# Nanobody design against a thioredoxin-dependent peroxiredoxin

The target was a thioredoxin-dependent peroxiredoxin from an Ignavibacteriales bacterium.

Target sequence, possibly a single domain: MIGMEVENFQLTDQFNNKFDLYENLQQDILLAFYPKDNSPVCTKQLVDYSLNQQELLKFGIKIVGINIEPVESHRSFCANNKIDYPVLSDPDKKVSKYFEAVNFINQNKRKLVLVGKDKKVKFERSSLPMFFVDTRQLLNDLRKTQLL

Starting nanobody, numbered sequentially along the chain: DVQLVESGGGLVQPGGSLRLSCAASGRTLSSYATGWFRQAPGKAREFVVAIQTDGNTEDAVSLEGRFTISRDNAKNTVYLQINSLRPEDTAVYYCASEGYYDDDYDDVAEIFDYWGQGTLVTVSS

Predicted starting complex, target first:
Amino acid sequence: MIGMEVENFQLTDQFNNKFDLYENLQQDILLAFYPKDNSPVCTKQLVDYSLNQQELLKFGIKIVGINIEPVESHRSFCANNKIDYPVLSDPDKKVSKYFEAVNFINQNKRKLVLVGKDKKVKFERSSLPMFFVDTRQLLNDLRKTQLL
Amino acid sequence: DVQLVESGGGLVQPGGSLRLSCAASGRTLSSYATGWFRQAPGKAREFVVAIQTDGNTEDAVSLEGRFTISRDNAKNTVYLQINSLRPEDTAVYYCASEGYYDDDYDDVAEIFDYWGQGTLVTVSS
Repeated sequence: MIGMEVENFQLTDQFNNKFDLYENLQQDILLAFYPKDNSPVCTKQLVDYSLNQQELLKFGIKIVGINIEPVESHRSFCANNKIDYPVLSDPDKKVSKYFEAVNFINQNKRKLVLVGKDKKVKFERSSLPMFFVDTRQLLNDLRKTQLL
Repeated sequence: DVQLVESGGGLVQPGGSLRLSCAASGRTLSSYATGWFRQAPGKAREFVVAIQTDGNTEDAVSLEGRFTISRDNAKNTVYLQINSLRPEDTAVYYCASEGYYDDDYDDVAEIFDYWGQGTLVTVSS
């Protein structure tokens, strides 16, 4: 998808607030697709991003989590783990499918997509279930591709 | 029926290199994750490296980057390049293709449902 201009979408975050992608593109947006709330690997990943959120913001990157689970699941998951960036509910899988963040049986994959302020995909990275890209590795990958 | 056939194993000297092949039938490998595993005698099966549908790769940290996976979509074949071979790399090497999985596994092998018969790599001492 790198270089592709993405369509707008609107989803609901864990606080029942609307998230509109294009309205948020005053910064680069990192879309973090993840398989399941409360899994140990997903918890570890999303907590790492929460702990390093300010460093991402210094590089003009805002993080947003997405999976197919309902808002109520995200509210509990984020409260229990102190995740304070938006975590979006995609129950009809439209956004997840659009970003190719589902496997062949339409379950969420672990995938990062960085959307630039120009609405174009700057970076994408999929991970197998027990692997994730932490903030340190993400920033290193972005430096290697000259995206920072 | 999905079938995976590994080839390219054999006897090699320490410090040498091999390229293993995994030819697939019954599915297009570019549409699924493909991985390499190995099993030394008397040891548990070990994850080596995998390639995803988008071309991103993941490898076992303990293997120090000596193992490189690649995919040839035209031949429906995945390769494992093994460099700087050591006696401890002696094992049967297995190709595997993604199946059905849930999110939380303790062993990455659990996401793979289709396995080849393996090819033996022997590194002389």

All structures and outcomes here came from prediction, and none was measured.

Round 1. The binder received Gln52Leu and Glu58Asn in CDR2 and Asp103Glu in CDR3, and was predicted to bind better, becoming the reference. Leu52 gave up a hydrogen bond to the target's Ser126 backbone but still lay against Ser126, Ser127 and Leu128. Asn58 lost a hydrogen bond to target Ser127 and kept one to the Leu128 backbone. Glu103 lost the aspartate's bond to target Ser39 and its salt bridge with Arg110. Nonpolar packing may have outweighed these losses, but no single mutation could be credited.

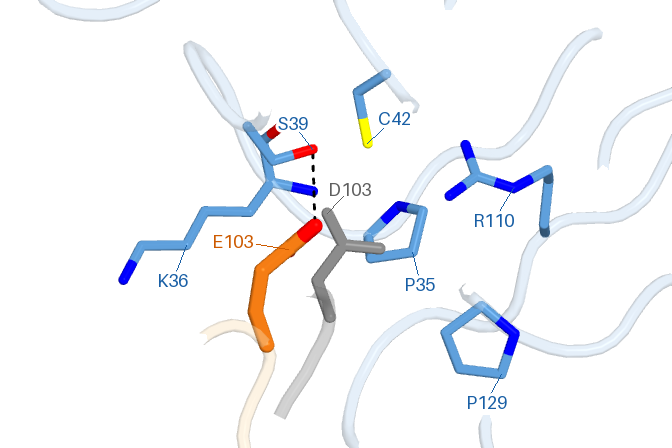
Asp103Glu near target Pro35, Lys36, Ser39 and Arg110, with the old side chain gray, the new one orange and target residues blue. In every panel, a dashed line is a polar contact in that particular model; the text follows the consensus of the predictions, so the two can differ.

Round 2. Leu52Pro in CDR2 gave a far poorer predicted binder and was dropped. Leucine had rested on the target from Ser126 to Leu128, whereas the variant could not be placed reliably. Proline has less reach and restricts the backbone, so it may have both removed packing and distorted CDR2.

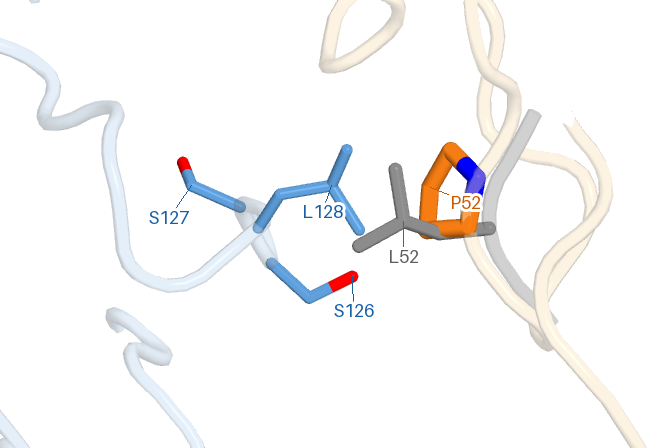
Leu52Pro overlaid on the reference pose, beside target Ser126, Ser127 and Leu128.

Round 3. With Leu52Gln and Asp54Gln, both in CDR2, the nanobody was predicted to bind far worse, and the reference stood. No dependable binding mode emerged. Asp54 had formed hydrogen bonds with both the backbone and side chain of target Ser126. Since the starting design had accommodated Gln52, suspicion fell on the longer, neutral residue at 54, although that mutation was not isolated.

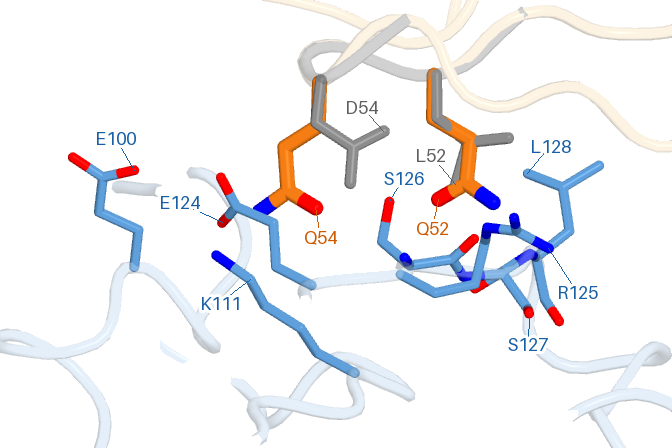
Leu52Gln and Asp54Gln superimposed on the reference pose, with target Glu124 through Leu128.

Round 4. Asn58Trp in CDR2 and Tyr101Ile in CDR3 together made a much poorer predicted binder, and neither was kept. Asn58 had bonded to the target's Leu128 backbone beside Phe131, while binder Tyr101 had leaned on target Pro129. The variant's position was uncertain. Tryptophan could have crowded a small polar site, and isoleucine could have sacrificed favorable packing between an aromatic ring and proline.

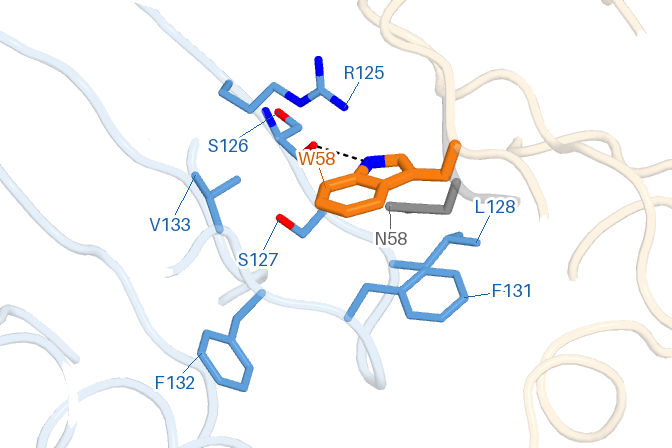
Asn58Trp among target Arg125, Ser127, Leu128 and Phe131.

Round 5. Leu52Met in CDR2 left predicted binding about the same, so leucine stayed. Methionine touched the same target residues, Ser126, Ser127 and Leu128. This suggested that a medium-sized nonpolar side chain suited the site whether or not it was branched.

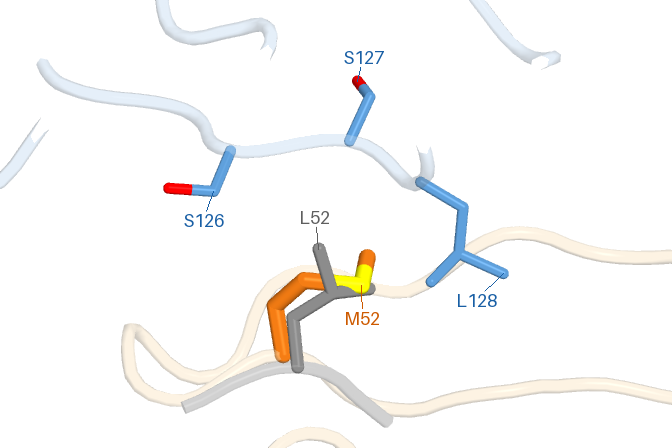
Leu52Met against target Ser126, Ser127 and Leu128.

Round 6. The CDR2 mutation Asp54Tyr was predicted to make binding far worse and was discarded. In place of a complex with aspartate hydrogen-bonded to target Ser126, there was no convincing arrangement. A short carboxylate can accept hydrogen bonds close to a protein's backbone, a geometry that a bulky phenol probably could not reproduce.

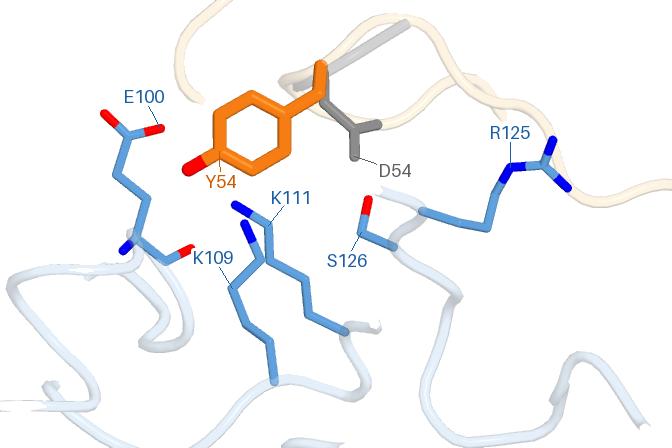
Asp54Tyr laid over the reference pose, near target Lys109, Arg125 and Ser126.

Round 7. Tyr105Thr in CDR3 produced a better predicted binder, which became the reference. Tyrosine had only grazed target Met130, while threonine settled against Pro129. Elsewhere, the binder's Tyr101 backbone gained a hydrogen bond to target Gln107, binder Asp104 met target Lys36, and binder Ile111 exchanged target Leu128 for Met130. The smaller residue may have let CDR3 seat more closely.

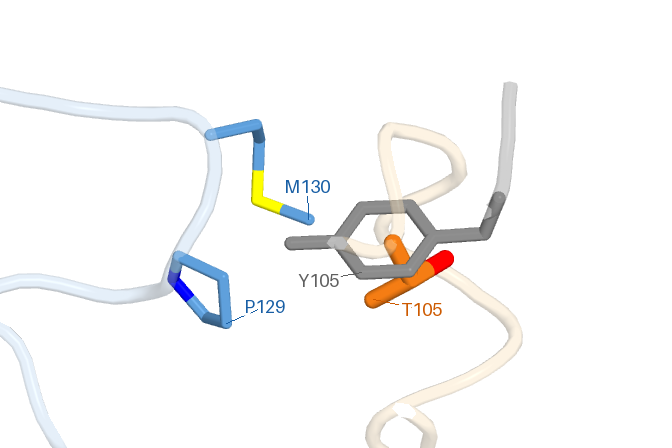
Tyr105Thr beside target Pro129 and Met130.

Round 8. After Thr53Ser in CDR2, the design was predicted to bind about as well as the reference, which was retained. Both side chains made only marginal contact with target Lys109, so the missing methyl group probably mattered little. Binder Asp54 lost its hydrogen bond to the target's Ser126 backbone without an evident penalty.

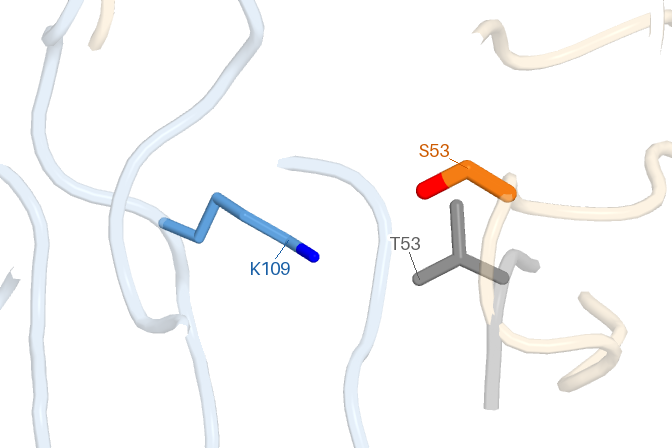
Thr53Ser next to target Lys109.

Round 9. Carrying Asn56His in CDR2, the nanobody was predicted to bind better and took over as the reference. Histidine, like asparagine, bonded to the target's Glu124 backbone and lay against Arg125. The unchanged contacts did not explain the gain, though a flat imidazole ring might fit alongside arginine better than an amide.

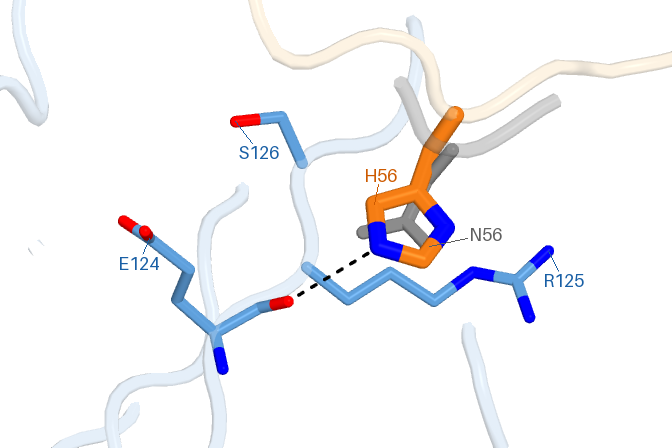
Asn56His with target Glu124, Arg125 and Ser126.

Round 10. Leu52Phe in CDR2 was combined with Asp104Trp and Val108Asp in CDR3, and the resulting far poorer predicted binder was set aside. It had no trustworthy placement. Phenylalanine may have been too large for leucine's space along target Ser126 to Leu128. Tryptophan removed the charge that had paired with target Lys36, and aspartate put a charge where valine had touched target Met130. Any of these could have contributed.

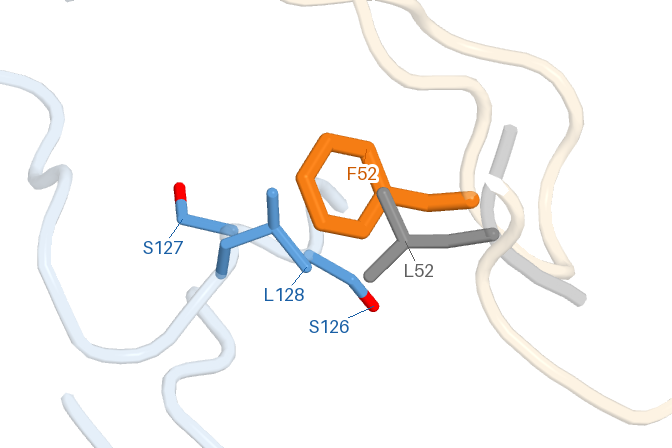
Leu52Phe beside target Ser126, Ser127 and Leu128.

Round 11. Asp104Leu and Ile111Val, both in CDR3, yielded a better predicted binder and were carried forward. Leu104 stayed against target Lys36 without the salt bridge, and Val111 kept target Pro129 while releasing Met130. Binder His56 gained contact with target Phe123, and binder Tyr101 now packed against target Asn103, bonding to it through the backbone instead of the side chain. Binder Asp54 and Asn58 lost packing with target Ser126 and Leu128, respectively. The salt bridge appeared dispensable, but the two mutations' effects could not be separated.

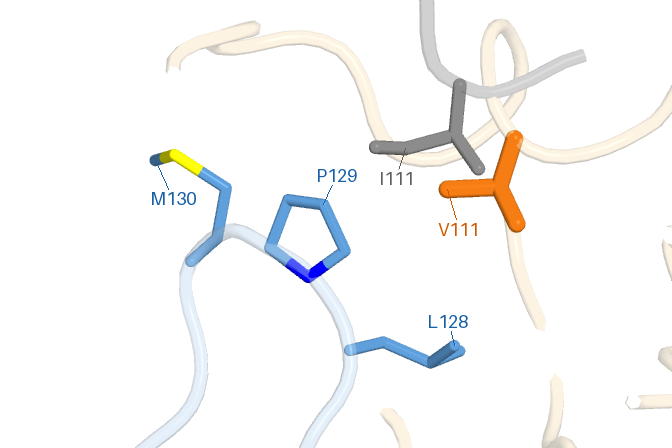
Ile111Val near target Leu128, Pro129 and Met130.

Round 12. The CDR2 pair Leu52Phe and His56Arg was predicted to bind far worse, leaving the reference in place. The model could not settle on a complex. His56 had touched target Phe123 and Arg125 and bonded to the Glu124 backbone, and an arginine there might have been repelled by Arg125. Crowding by Phe52 along target Ser126 to Leu128 was again plausible, but unproven.

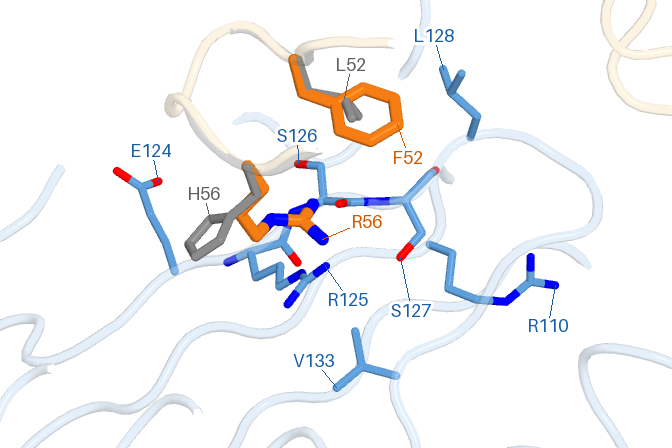
His56Arg and Leu52Phe mapped onto the reference pose, along target Glu124 through Leu128.

Round 13. Thr57Ile in CDR2, with Tyr101Phe and Asp102Glu in CDR3, gave a much poorer predicted binder and was not adopted. The Thr57 backbone had bonded to target Arg125, but Ile57 made no lasting contact, and binder His56 lost its bond to the target's Glu124 backbone. Binder Asn58 regained packing with target Leu128. Phe101 lost packing with target Asn103 but kept its backbone bond there and its Pro129 contact, while binder Glu102 still bonded to target Gln107. The lost CDR2 hydrogen bonds offered one possible explanation.

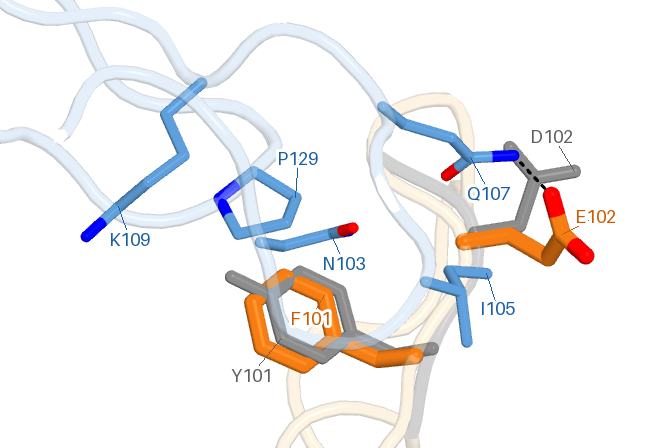
Tyr101Phe and Asp102Glu with target Asn103, Ile105, Gln107 and Pro129.

Round 14. Ala33Thr in CDR1, Asp54Asn in CDR2 and Phe112Arg in CDR3 were predicted to bind far worse together, and all were dropped. The variant's orientation was unresolved. Ala33 and Phe112 had only brushed target Leu128, whereas binder Asp54 had lain against target Glu124 and Arg125 and bonded to Ser126. Losing a negative charge beside that arginine could have hurt, as could altered packing within the nanobody.

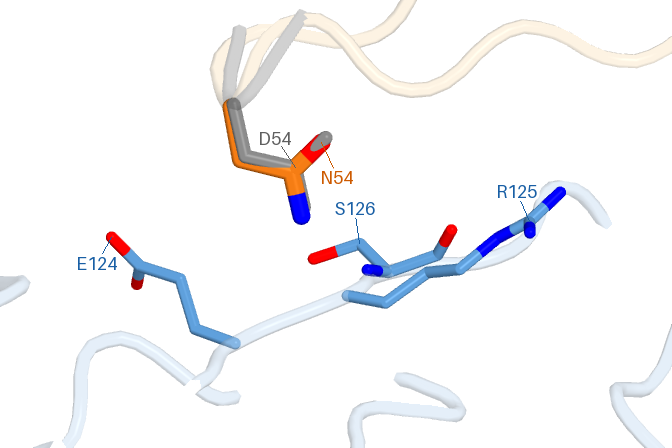
Asp54Asn placed on the reference pose, by target Glu124, Arg125 and Ser126.

Round 15. Tyr32Lys in CDR1 and Phe112Val in CDR3 made the design a far poorer predicted binder, so the reference held. No reliable complex was obtained. Lysine replaced a ring that had rested on target Phe104, probably a poor exchange at a hydrophobic patch. Binder Phe112 had scarcely reached target Leu128, but may have supported the shape of CDR3.

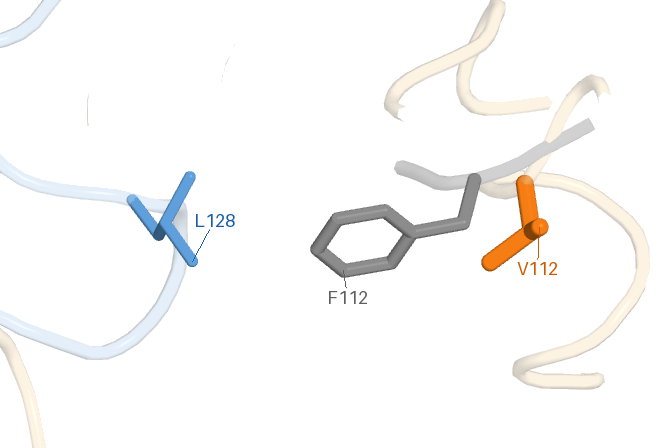
Phe112Val overlaid on the reference pose, near target Leu128.

Round 16. Asn58Glu restored the starting residue in CDR2, and this variant was predicted to bind worse and was not kept. Glutamate formed a salt bridge with target Arg125 and touched Leu128 and Phe131, but lacked asparagine's bond to the Leu128 backbone. Binder Asp54 also lost a hydrogen bond to target Ser126, and binder His56 and Asp106 parted from target Phe123 and Met130, respectively. The new charge pair apparently did not repay these losses.

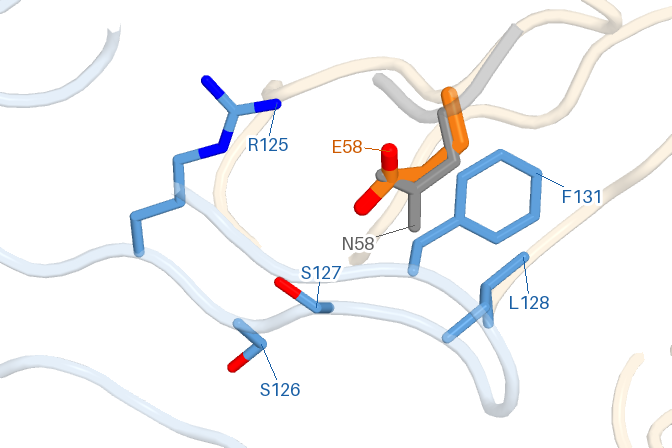
Asn58Glu among target Arg125, Ser127, Leu128 and Phe131.

Round 17. With Glu98Arg in CDR3, the nanobody was a far poorer predicted binder, and glutamate was retained. Glu98 had packed against target Phe104, while the variant could not be positioned with confidence. That contact alone did not explain the drop, though the reversed charge or added length might have disturbed the loop.

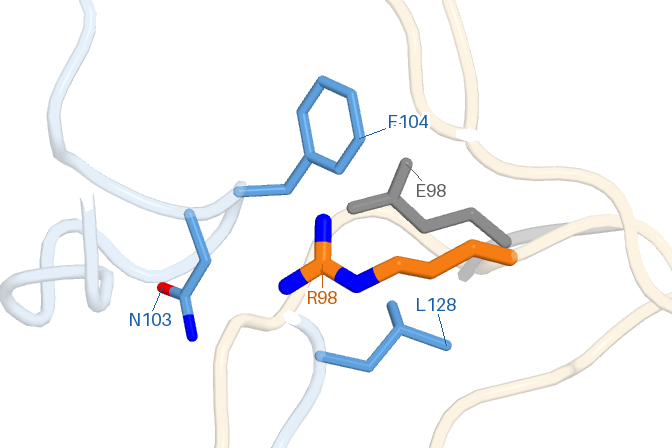
Glu98Arg superimposed on the reference pose, with target Asn103, Phe104 and Leu128.

The best design was the reference from round 11, carrying Gln52Leu, Asn56His, Glu58Asn, Asp103Glu, Asp104Leu, Tyr105Thr and Ile111Val. It was predicted to bind far better than the starting nanobody, and its interface was modelled with confidence.

Final sequence: DVQLVESGGGLVQPGGSLRLSCAASGRTLSSYATGWFRQAPGKAREFVVAILTDGHTNDAVSLEGRFTISRDNAKNTVYLQINSLRPEDTAVYYCASEGYYDELTDDVAEVFDYWGQGTLVTVSS

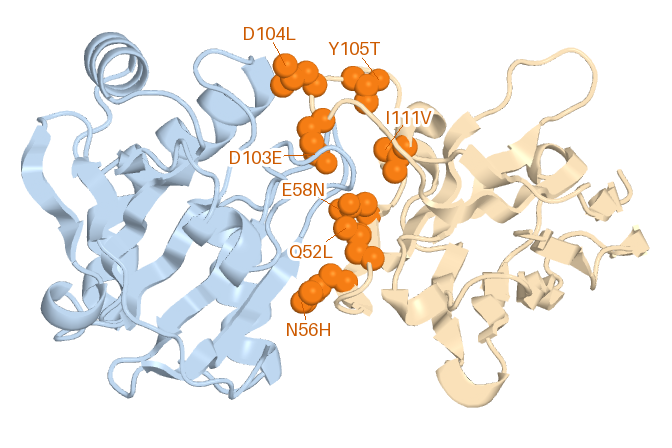
The final complex, with the target pale blue, the binder pale orange and side chains that differ from the start as orange spheres.

The predictions favored a CDR2 that followed the target from Phe123 to Leu128 and hydrogen-bonded to its backbone. On the binder, this meant leucine or methionine at 52, aspartate at 54, histidine over asparagine at 56, and asparagine over glutamate at 58, with Thr57 retained. In CDR3 they favored compact Thr105 against target Pro129, and Leu104 and Val111 as a pair. Binder Tyr32, Glu98 and Tyr100 covered target Phe104, while framework Phe47 met target Phe131.

The predictions disfavored binder Pro52, Tyr54 and Arg98 individually. Bulky aromatics at 52 or 58, amides at 54, arginine at 56 and replacements of Tyr32, Thr57, Tyr101 or Phe112 also fared badly, but were tried only in combinations. Overall, close fit and backbone hydrogen bonds appeared to count for more in predicted binding than salt bridges did.